Mutating a nanobody against a Bacillaceae PilZ domain protein

The target was a PilZ domain-containing protein from Bacillaceae, possibly a single domain of a longer chain. The site on it consisted mostly of beta strands, together with two loops and a short stretch of helix.

Target sequence: MYYKRNESYRFVFHQPVAGKLTRSETYSKVTTDVEVLDVSNQGAKLFCPNTVNLKKHTNIFLSFRLNTALFQAAGVIVWIKKYPRSCELGVHLNTDEEYKESMTRELKQIAKKATKNK

Starting nanobody (VHH): QVQLQESGGGLVQAGGSLRLSCAASGRTSRIAAMGWFRKAPGKEREFVAAINLFGGSTYYADSVKGRFAFSRDNAKNTVYLQMNSLKPEDTAVYYCVAGRLLFLGSVRAETFDYWGQGTQVTVSS

Structure prediction before any mutation:
């Protein structure tokens, strides 16, 4: 009987990555600046530094850059941790093969730079 | 870019059925919703149906509720619209649409970012 270990991998950034989070209000789109704290192949943890009215299961669109590469994905909020003037969000992202391949490539470069600096 | 390709249109007698297909390709990570609009001669584009790709919730215009049904093939980025009990009033060009977000308060054409070329559905009496 063959087993493949299912290893989850999240890459935590030494410095948060600037991103933009877009969601729908009743008749309009609202875009908020966020910080991407960590990423995986199908998810991200975000910090929103101002007060927004967000809730679980809200559809969102996330945009950010790693190095020079642009990453864009539709997603949904799966959890929220609220603070008085900010929040943290866990999002599940809709990713395709190009997104996953590019993510792996860029994260390897970022990890390499972090090692070289020490 | 997201590309949408419709198929399954054609001529059918009133009371009959047709199944429309829409395949999404390209940068499909950028879409959260797919749906259908239709345009009949002399009329504005009309919302028909939409599906939230997260969780699979479906939404229908009142004129098609109970007659039309959405489904999807998770493996192929493809959605289907089963159209039953067709009426001459359903005659139109049907456009597959996709959006980065789904607006539940008002499903308007301008909230969808990507549009297919359209497929003709003709229902004869």
């Amino acid at each position: 009987m063959y087993y493949k270990r299912n290893e989850s991998y999240r890459f935590v950034f030494h410095q948060p990555v600037a991103g933009k989070l877009t969601r729908s209000e009743t008749y309009s789109k609202v875009t908020t600046d966020v910080e991407v704290l960590d990423v995986s192949n199908q998810g991200a943890k975000l910090f929103c530094p101002n007060t927004v009215n967000l809730k679980k299961h809200t559809n969102i669109f996330l945009s950010f850059r790693l190095n020079t590469a642009l990453f864009q994905a539709a997603g949904v909020i799966v959890w929220i941790k609220k603070y008085p003037r900010s929040c943290e969000l866990g999002v599940h992202l809709n990713t395709d093969e190009e997104y996953k391949e590019s993510m792996t490539r860029e994260l390897k470069q970022i990890a390499k730079k972090a090692t070289k600096n020490k | 870019q997201v590309q949408l390709q419709e198929s399954g249109g054609g001529l059918v007698q009133a009371g009959g059925s047709l199944r429309l297909s829409c395949a999404a390709s390209g940068r499909t990570s950028r879409i959260a919703a797919m749906g259908w609009f239709r345009k009949a001669p002399g009329k504005e584009r009309e919302f028909v149906a939409a599906i939230n790709l997260f969780g699979g919730s479906t939404y229908y215009a009142d004129s098609v509720k109970g007659r039309f049904a959405f489904s999807r093939d998770n493996a192929k980025n493809t959605v289907y619209l089963q159209m039953n009990s067709l009426k001459p009033e359903d005659t139109a060009v049907y456009y597959c649409v996709a959006g980065r977000l789904l607006f539940l308060g008002s499903v308007r054409a301008e909230t969808f970012d990507y549009w297919g070329q359209g497929t003709q559905v003709t229902v004869s009496s």

Residues are numbered sequentially along each chain, without an antibody numbering scheme. In the starting model, the binder's CDR1 loop lay against target Gln72, Ala74 and the stretch from Asn94 to Glu98. CDR2 met target Asn59, Val76 and His92, while CDR3 covered the target from Thr22 to Lys29.

All structures and outcomes here were computed, and none was confirmed by experiment. Each design was made by mutating the best binder so far, called the reference, and was compared with it.

1. The first design combined p.Arg27Leu and p.Ser106Val. Arg27 had formed a salt bridge with target Glu98, and Ser106 had rested against target Tyr27. The variant was predicted to bind far less tightly than the reference. It had no reliable placement on the target. Leucine cannot form a salt bridge, which may have mattered, although either mutation could have been responsible.

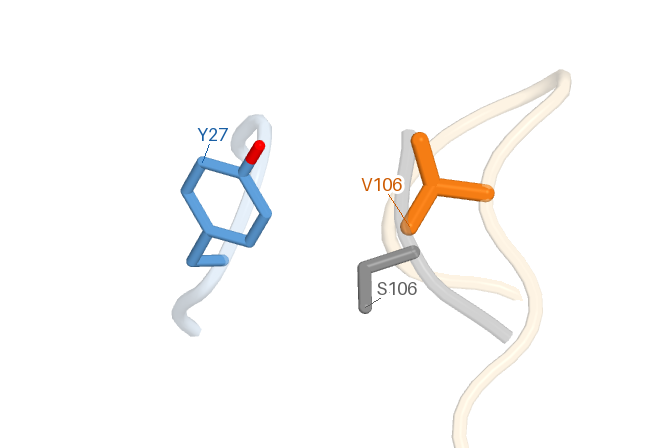
The p.Ser106Val variant laid onto the earlier pose near target Tyr27, with the old side chain gray, the new one orange and the target blue. Each close-up shows one of several predicted models, with close polar atoms joined by dashes; only those that persist from model to model count as bonds in the text.

2. Next came p.Ser29Leu and p.Leu101Phe. Ser29 had hydrogen-bonded to the backbone of target Gln72 and Ala74, while Leu101 had nestled among target Thr22, Arg23, Ser24, Lys29 and Ile60. The predicted consequence was weakened binding. Leu29 kept the Ala74 bond and lay against target Ala73 and Asn94 to Asp96, but lost the Gln72 bond. Phe101 additionally reached target Phe61. The extra bulk apparently added contact without improving the fit.

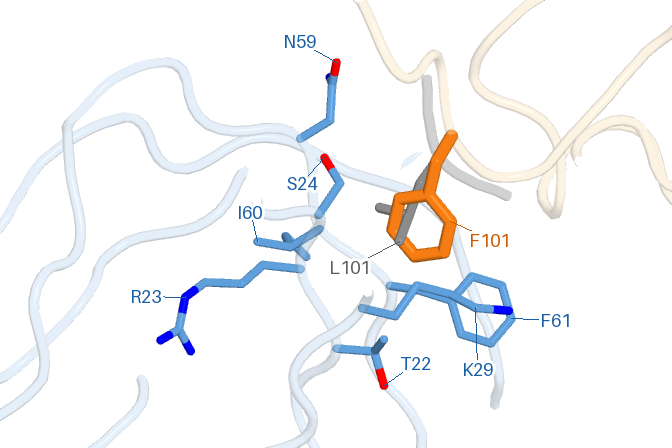
The p.Leu101Phe mutation among target Thr22, Ser24, Lys29, Ile60 and Phe61.

3. This design paired p.Ile31Val with p.Phe103Thr. The backbone of Ile31 had hydrogen-bonded to target Asn94, and Phe103 had leaned on target Ser24, Ser28 and Lys29. When evaluated computationally, the pair hurt binding badly. No dependable complex emerged, so contacts could not explain the loss.

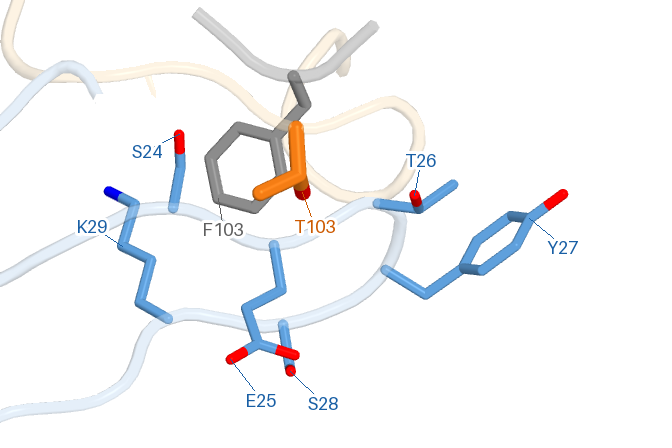
The p.Phe103Thr mutation beside target Ser24 through Lys29.

4. The mutations p.Phe103Tyr and p.Gly105Trp added a hydroxyl to that same ring and enlarged a glycine that had grazed target Thr26 and Tyr27. Together they were expected to lower affinity. The binder's position became uncertain, perhaps because the larger side chains crowded the target loop or reshaped CDR3.

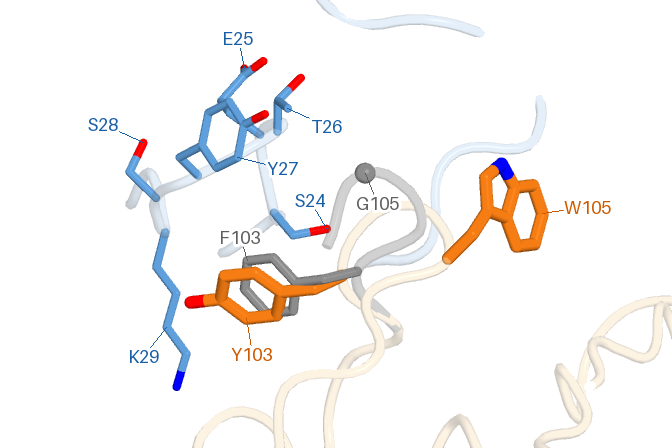
The p.Phe103Tyr and p.Gly105Trp mutations beside target Ser24 through Lys29.

5. With p.Leu101Tyr and p.Ser106Tyr, tyrosines replaced the leucine lying against target Thr22 to Ser24 and the serine touching target Tyr27. Predicted binding went down sharply. The model offered no trustworthy pose, and one or both rings may have been too large for the space.

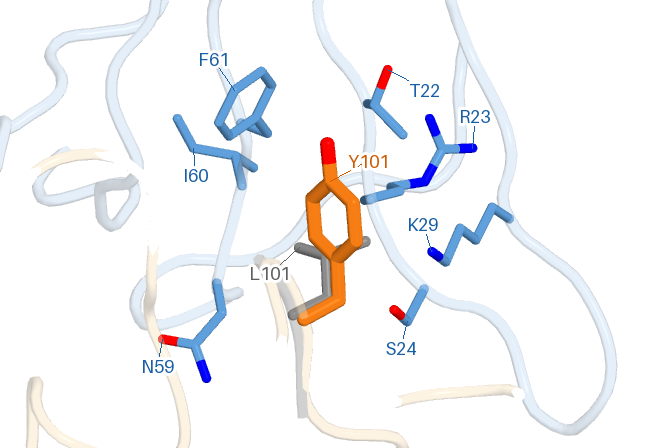
The p.Leu101Tyr mutation among target Thr22, Ser24, Lys29, Ile60 and Phe61.

6. This design carried p.Ser29Gly and p.Phe103Asn. Ser29 had bonded to target Gln72 and Ala74 and touched Thr95, while Phe103 had covered target Ser24, Ser28 and Lys29. The complex was predicted to be tighter, and the design became the reference. Gly29 kept the Ala74 bond and made a backbone hydrogen bond to target Asp96, and Asn103 bonded to the backbone of target Glu25. Elsewhere in the binder, Arg27 gained a salt bridge to target Asp96, Leu101 traded target Ser24 for Phe61, and Arg30 lost its hydrogen bond to target Gln72. The new polar contacts plausibly outweighed the losses, though neither mutation was tested alone.

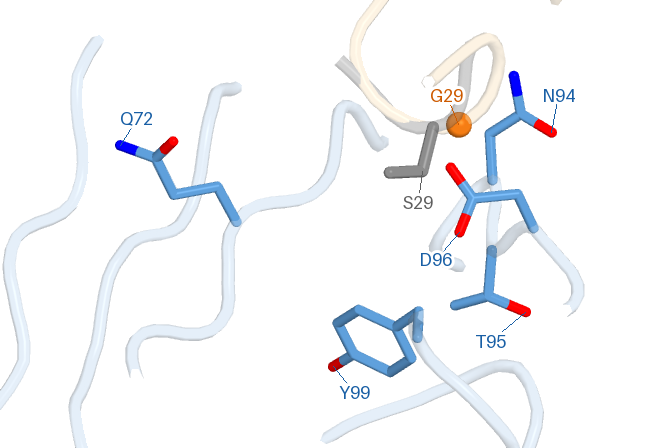
The p.Ser29Gly mutation near target Gln72, Asn94, Thr95 and Asp96.

7. The mutations p.Arg27Glu and p.Thr28Ile changed neighbors in CDR1. Arg27 had paired with target Asp96 and Glu98, and the backbone of Thr28 had bonded to target Asn94. The computed consequence was greatly weakened binding. There was no credible pose to inspect, but a glutamate facing two acidic residues would probably be repelled.

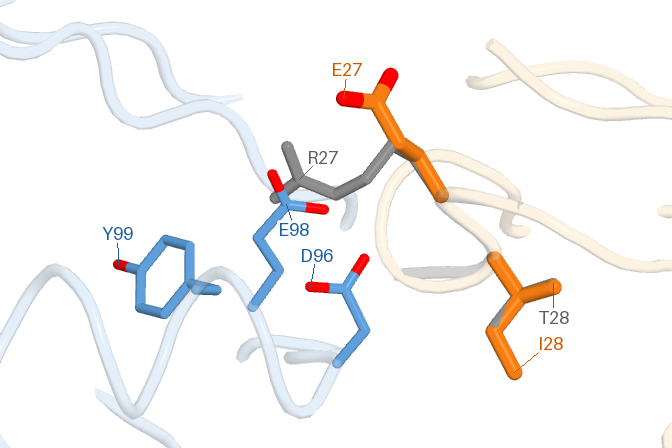
The p.Arg27Glu and p.Thr28Ile mutations laid onto the earlier pose near target Asp96, Glu98 and Tyr99.

8. The single mutation p.Phe54Tyr altered a CDR2 ring seated against target Ala74, Gly75, Val76, His92 and Asn94. In the prediction, it hurt binding severely. The binder no longer docked convincingly. Since tyrosine differs only by a hydroxyl, this patch probably lacked the room or a hydrogen-bonding partner for that group.

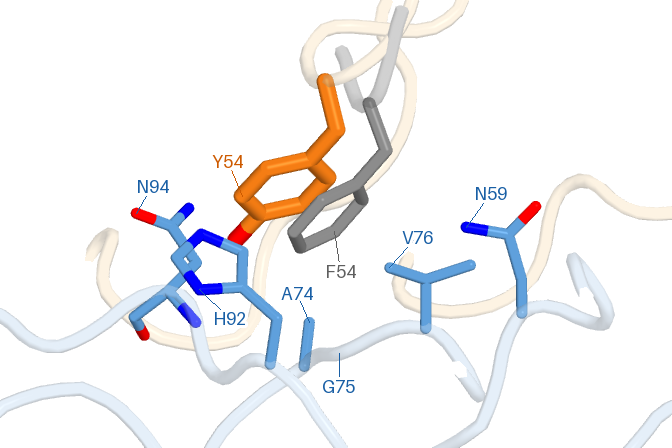
The p.Phe54Tyr mutation laid onto the earlier pose against target Ala74, Gly75, Val76, His92 and Asn94.

9. With p.Gly29Leu, a side chain was added where the glycine backbone had bonded to target Ala74 and Asp96. This was expected to lower affinity greatly, and no reliable pose remained. Leucine had found a place here in design 2, but that design also lost ground, suggesting that bulk hindered the close approach of CDR1.

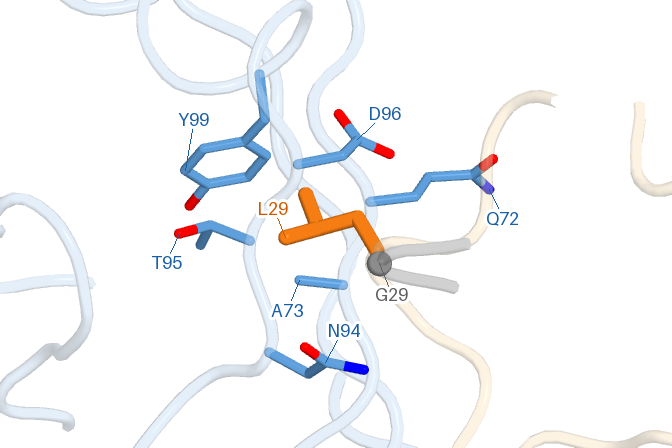
The p.Gly29Leu mutation laid onto the earlier pose near target Gln72, Ala73 and Asn94 through Asp96.

10. The mutation p.Asp113Glu lengthened a CDR3 side chain that had formed a salt bridge with target Lys29. Predicted binding fell steeply, and the arrangement of the complex was uncertain. The charge was unchanged, so the shorter reach of aspartate may have suited the salt bridge or the loop's shape.

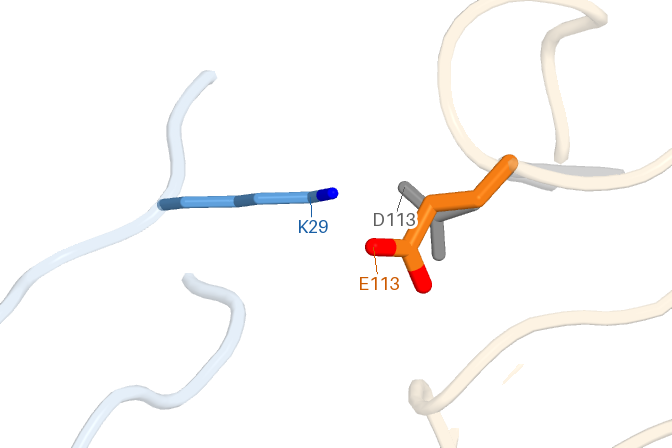
The p.Asp113Glu mutation laid onto the earlier pose beside target Lys29.

11. This design joined p.Thr28Phe and p.Ala32Thr. Thr28 had bonded through its backbone to target Asn94, and Ala32 had only brushed target Asn59 and Ala74. The variant was predicted to bind much less tightly than the reference. It had no dependable placement, possibly because larger side chains disturbed the CDR1 backbone.

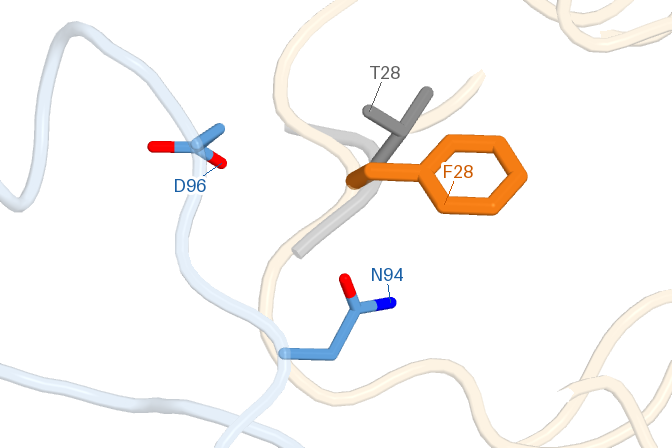
The p.Thr28Phe mutation laid onto the earlier pose near target Asn94 and Asp96.

12. The mutations p.Leu104Pro and p.Glu110Asp changed two CDR3 residues that had made no lasting contact with the target. The predicted consequence was strengthened binding, and both were carried into the new reference. Neither new residue touched the target consistently, so contacts did not explain the gain. Proline restricts the backbone and might have steadied the loop, but its effect was not isolated.

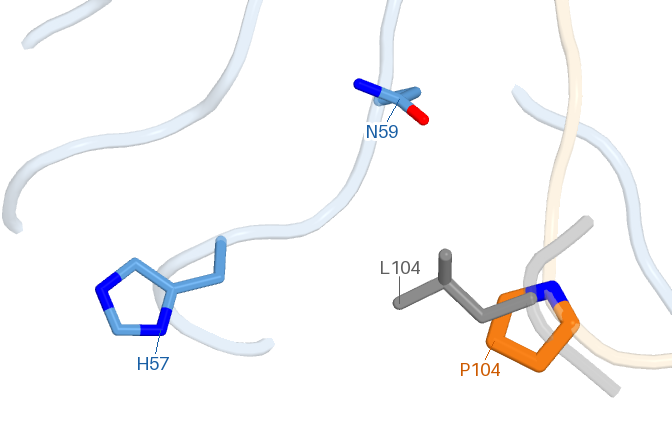
The p.Leu104Pro mutation with target His57 and Asn59.

13. Two arginines were replaced in p.Arg27Gly and p.Arg100Ser. Arg27 had bridged to target Asp96 and Glu98, while Arg100 had rested on target Phe61, near the like charge of target Lys29. The pair hurt modelled binding. Ser100 still touched Phe61, but Gly27 only skimmed Asp96, and binder Gly29 lost its bond to that residue. Losing the salt bridges probably cost more than any relief of repulsion returned.

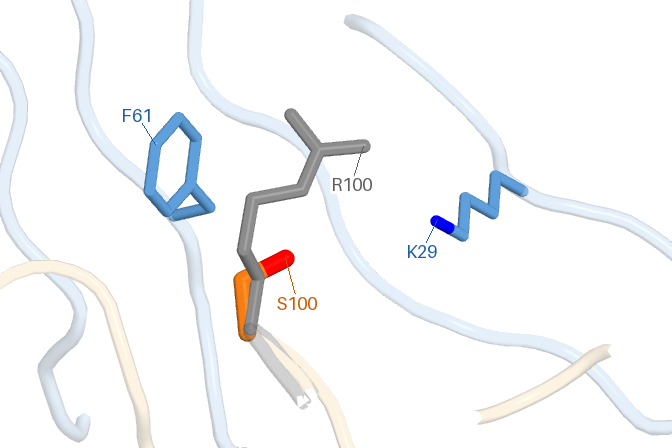
The p.Arg100Ser mutation beside target Lys29 and Phe61.

14. With p.Arg27Asn and p.Ile31Asn, asparagines replaced the arginine at the target's acidic pair and the isoleucine whose backbone had bonded to target Asn94. They were expected to lower affinity by a wide margin. No convincing complex was found, and both the lost charge and the lost hydrophobic side chain were plausible causes.

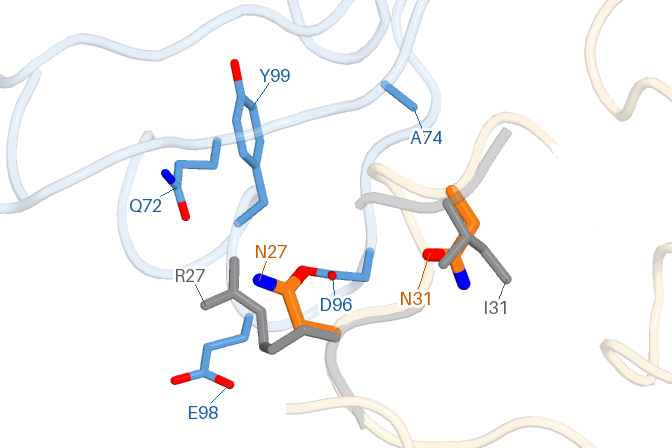
The p.Arg27Asn and p.Ile31Asn mutations laid onto the earlier pose near target Gln72, Ala74, Asp96 and Glu98.

15. This design combined p.Arg27Val and p.Asn52Ile. Arg27 had held target Asp96 and Glu98, and Asn52 in CDR2 had hydrogen-bonded to target Asn59. Computed binding dropped a long way, leaving the pose unresolved. A likely reason was that neither hydrophobic side chain could reproduce those polar contacts.

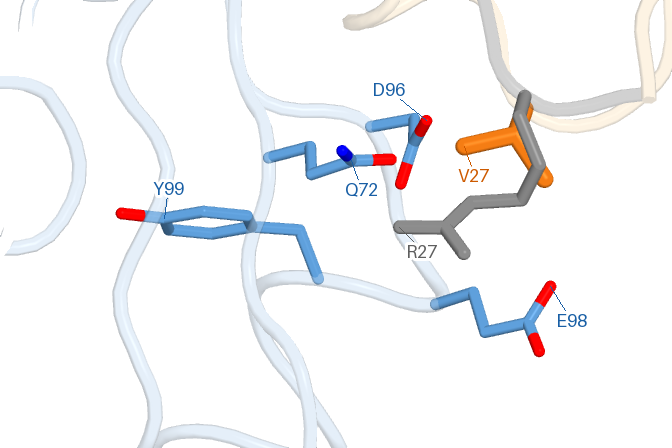
The p.Arg27Val mutation laid onto the earlier pose near target Gln72, Asp96, Glu98 and Tyr99.

16. The mutation p.Arg30Leu changed a CDR1 residue that had lain against target Phe61 and Gln72. The variant was predicted to bind more tightly and became the reference. Leu30 kept both contacts, and binder Leu101 gained one with target Asn59. Arg30 had already lost its hydrogen bond in design 6, so leucine probably supplied similar packing without the cost of partly burying a charge.

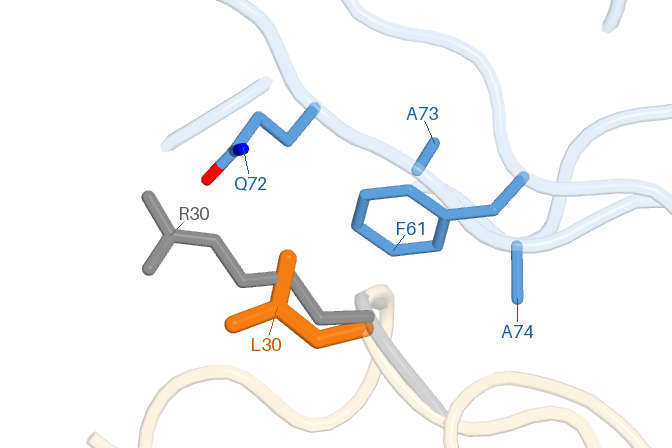
The p.Arg30Leu mutation against target Phe61, Gln72, Ala73 and Ala74.

17. The mutation p.Leu102Ile moved the branch point of a CDR3 side chain that had lightly touched target Asn59. The predicted consequence was roughly preserved binding, so the reference stayed. Ile102 settled against Asn59 and binder Asn103 bonded to the backbone of target Ser24, but binder Leu101 lost its own Asn59 contact. The gains and the loss may have cancelled.

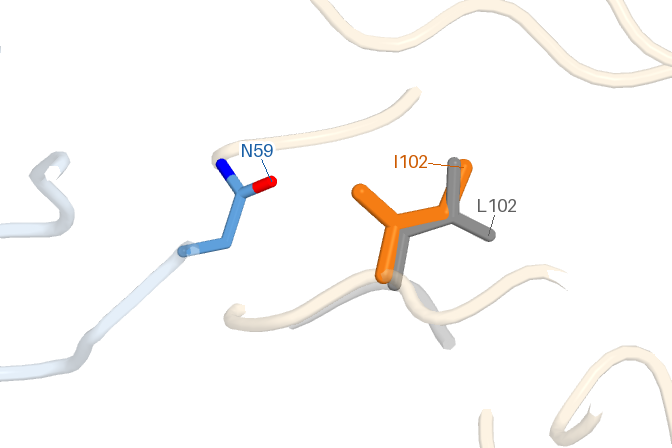
The p.Leu102Ile mutation beside target Asn59.

The best overall was design 16, which carried p.Ser29Gly, p.Arg30Leu, p.Phe103Asn, p.Leu104Pro and p.Glu110Asp. It was predicted to bind far better than the starting nanobody, with a confidently modelled interface.

Final sequence: QVQLQESGGGLVQAGGSLRLSCAASGRTGLIAAMGWFRKAPGKEREFVAAINLFGGSTYYADSVKGRFAFSRDNAKNTVYLQMNSLKPEDTAVYYCVAGRLLNPGSVRADTFDYWGQGTQVTVSS

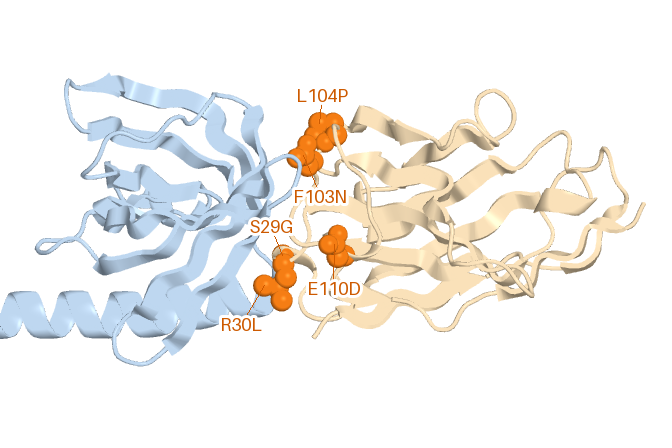
The whole final complex, with the target pale blue, the binder pale orange and the side chains that differ from the start as orange spheres.

In CDR1, the predictions favored arginine at binder position 27, facing target Asp96 and Glu98. Every design that replaced it fared worse, although each also carried a second mutation. Binder positions 28, 29 and 31 held target Ala74, Asn94 and Asp96 through backbone hydrogen bonds, with glycine clearly preferred to leucine at 29. At position 30, leucine suited target Phe61 and Gln72 better than arginine did.

In the other loops, the favored binder kept Phe54 against the target patch around Val76, Asn52 bonded to target Asn59, and Leu101 on the target strands around Thr22 and Ile60. It also had Asn103 bonding to the backbone of target Glu25 and the short Asp113 paired with target Lys29. Binder Pro104 and Asp110 helped as a pair without steady contact. The predictions argued most directly against leucine at 29, tyrosine at 54 and glutamate at 113, and every design that introduced a larger aromatic side chain at the interface lost ground.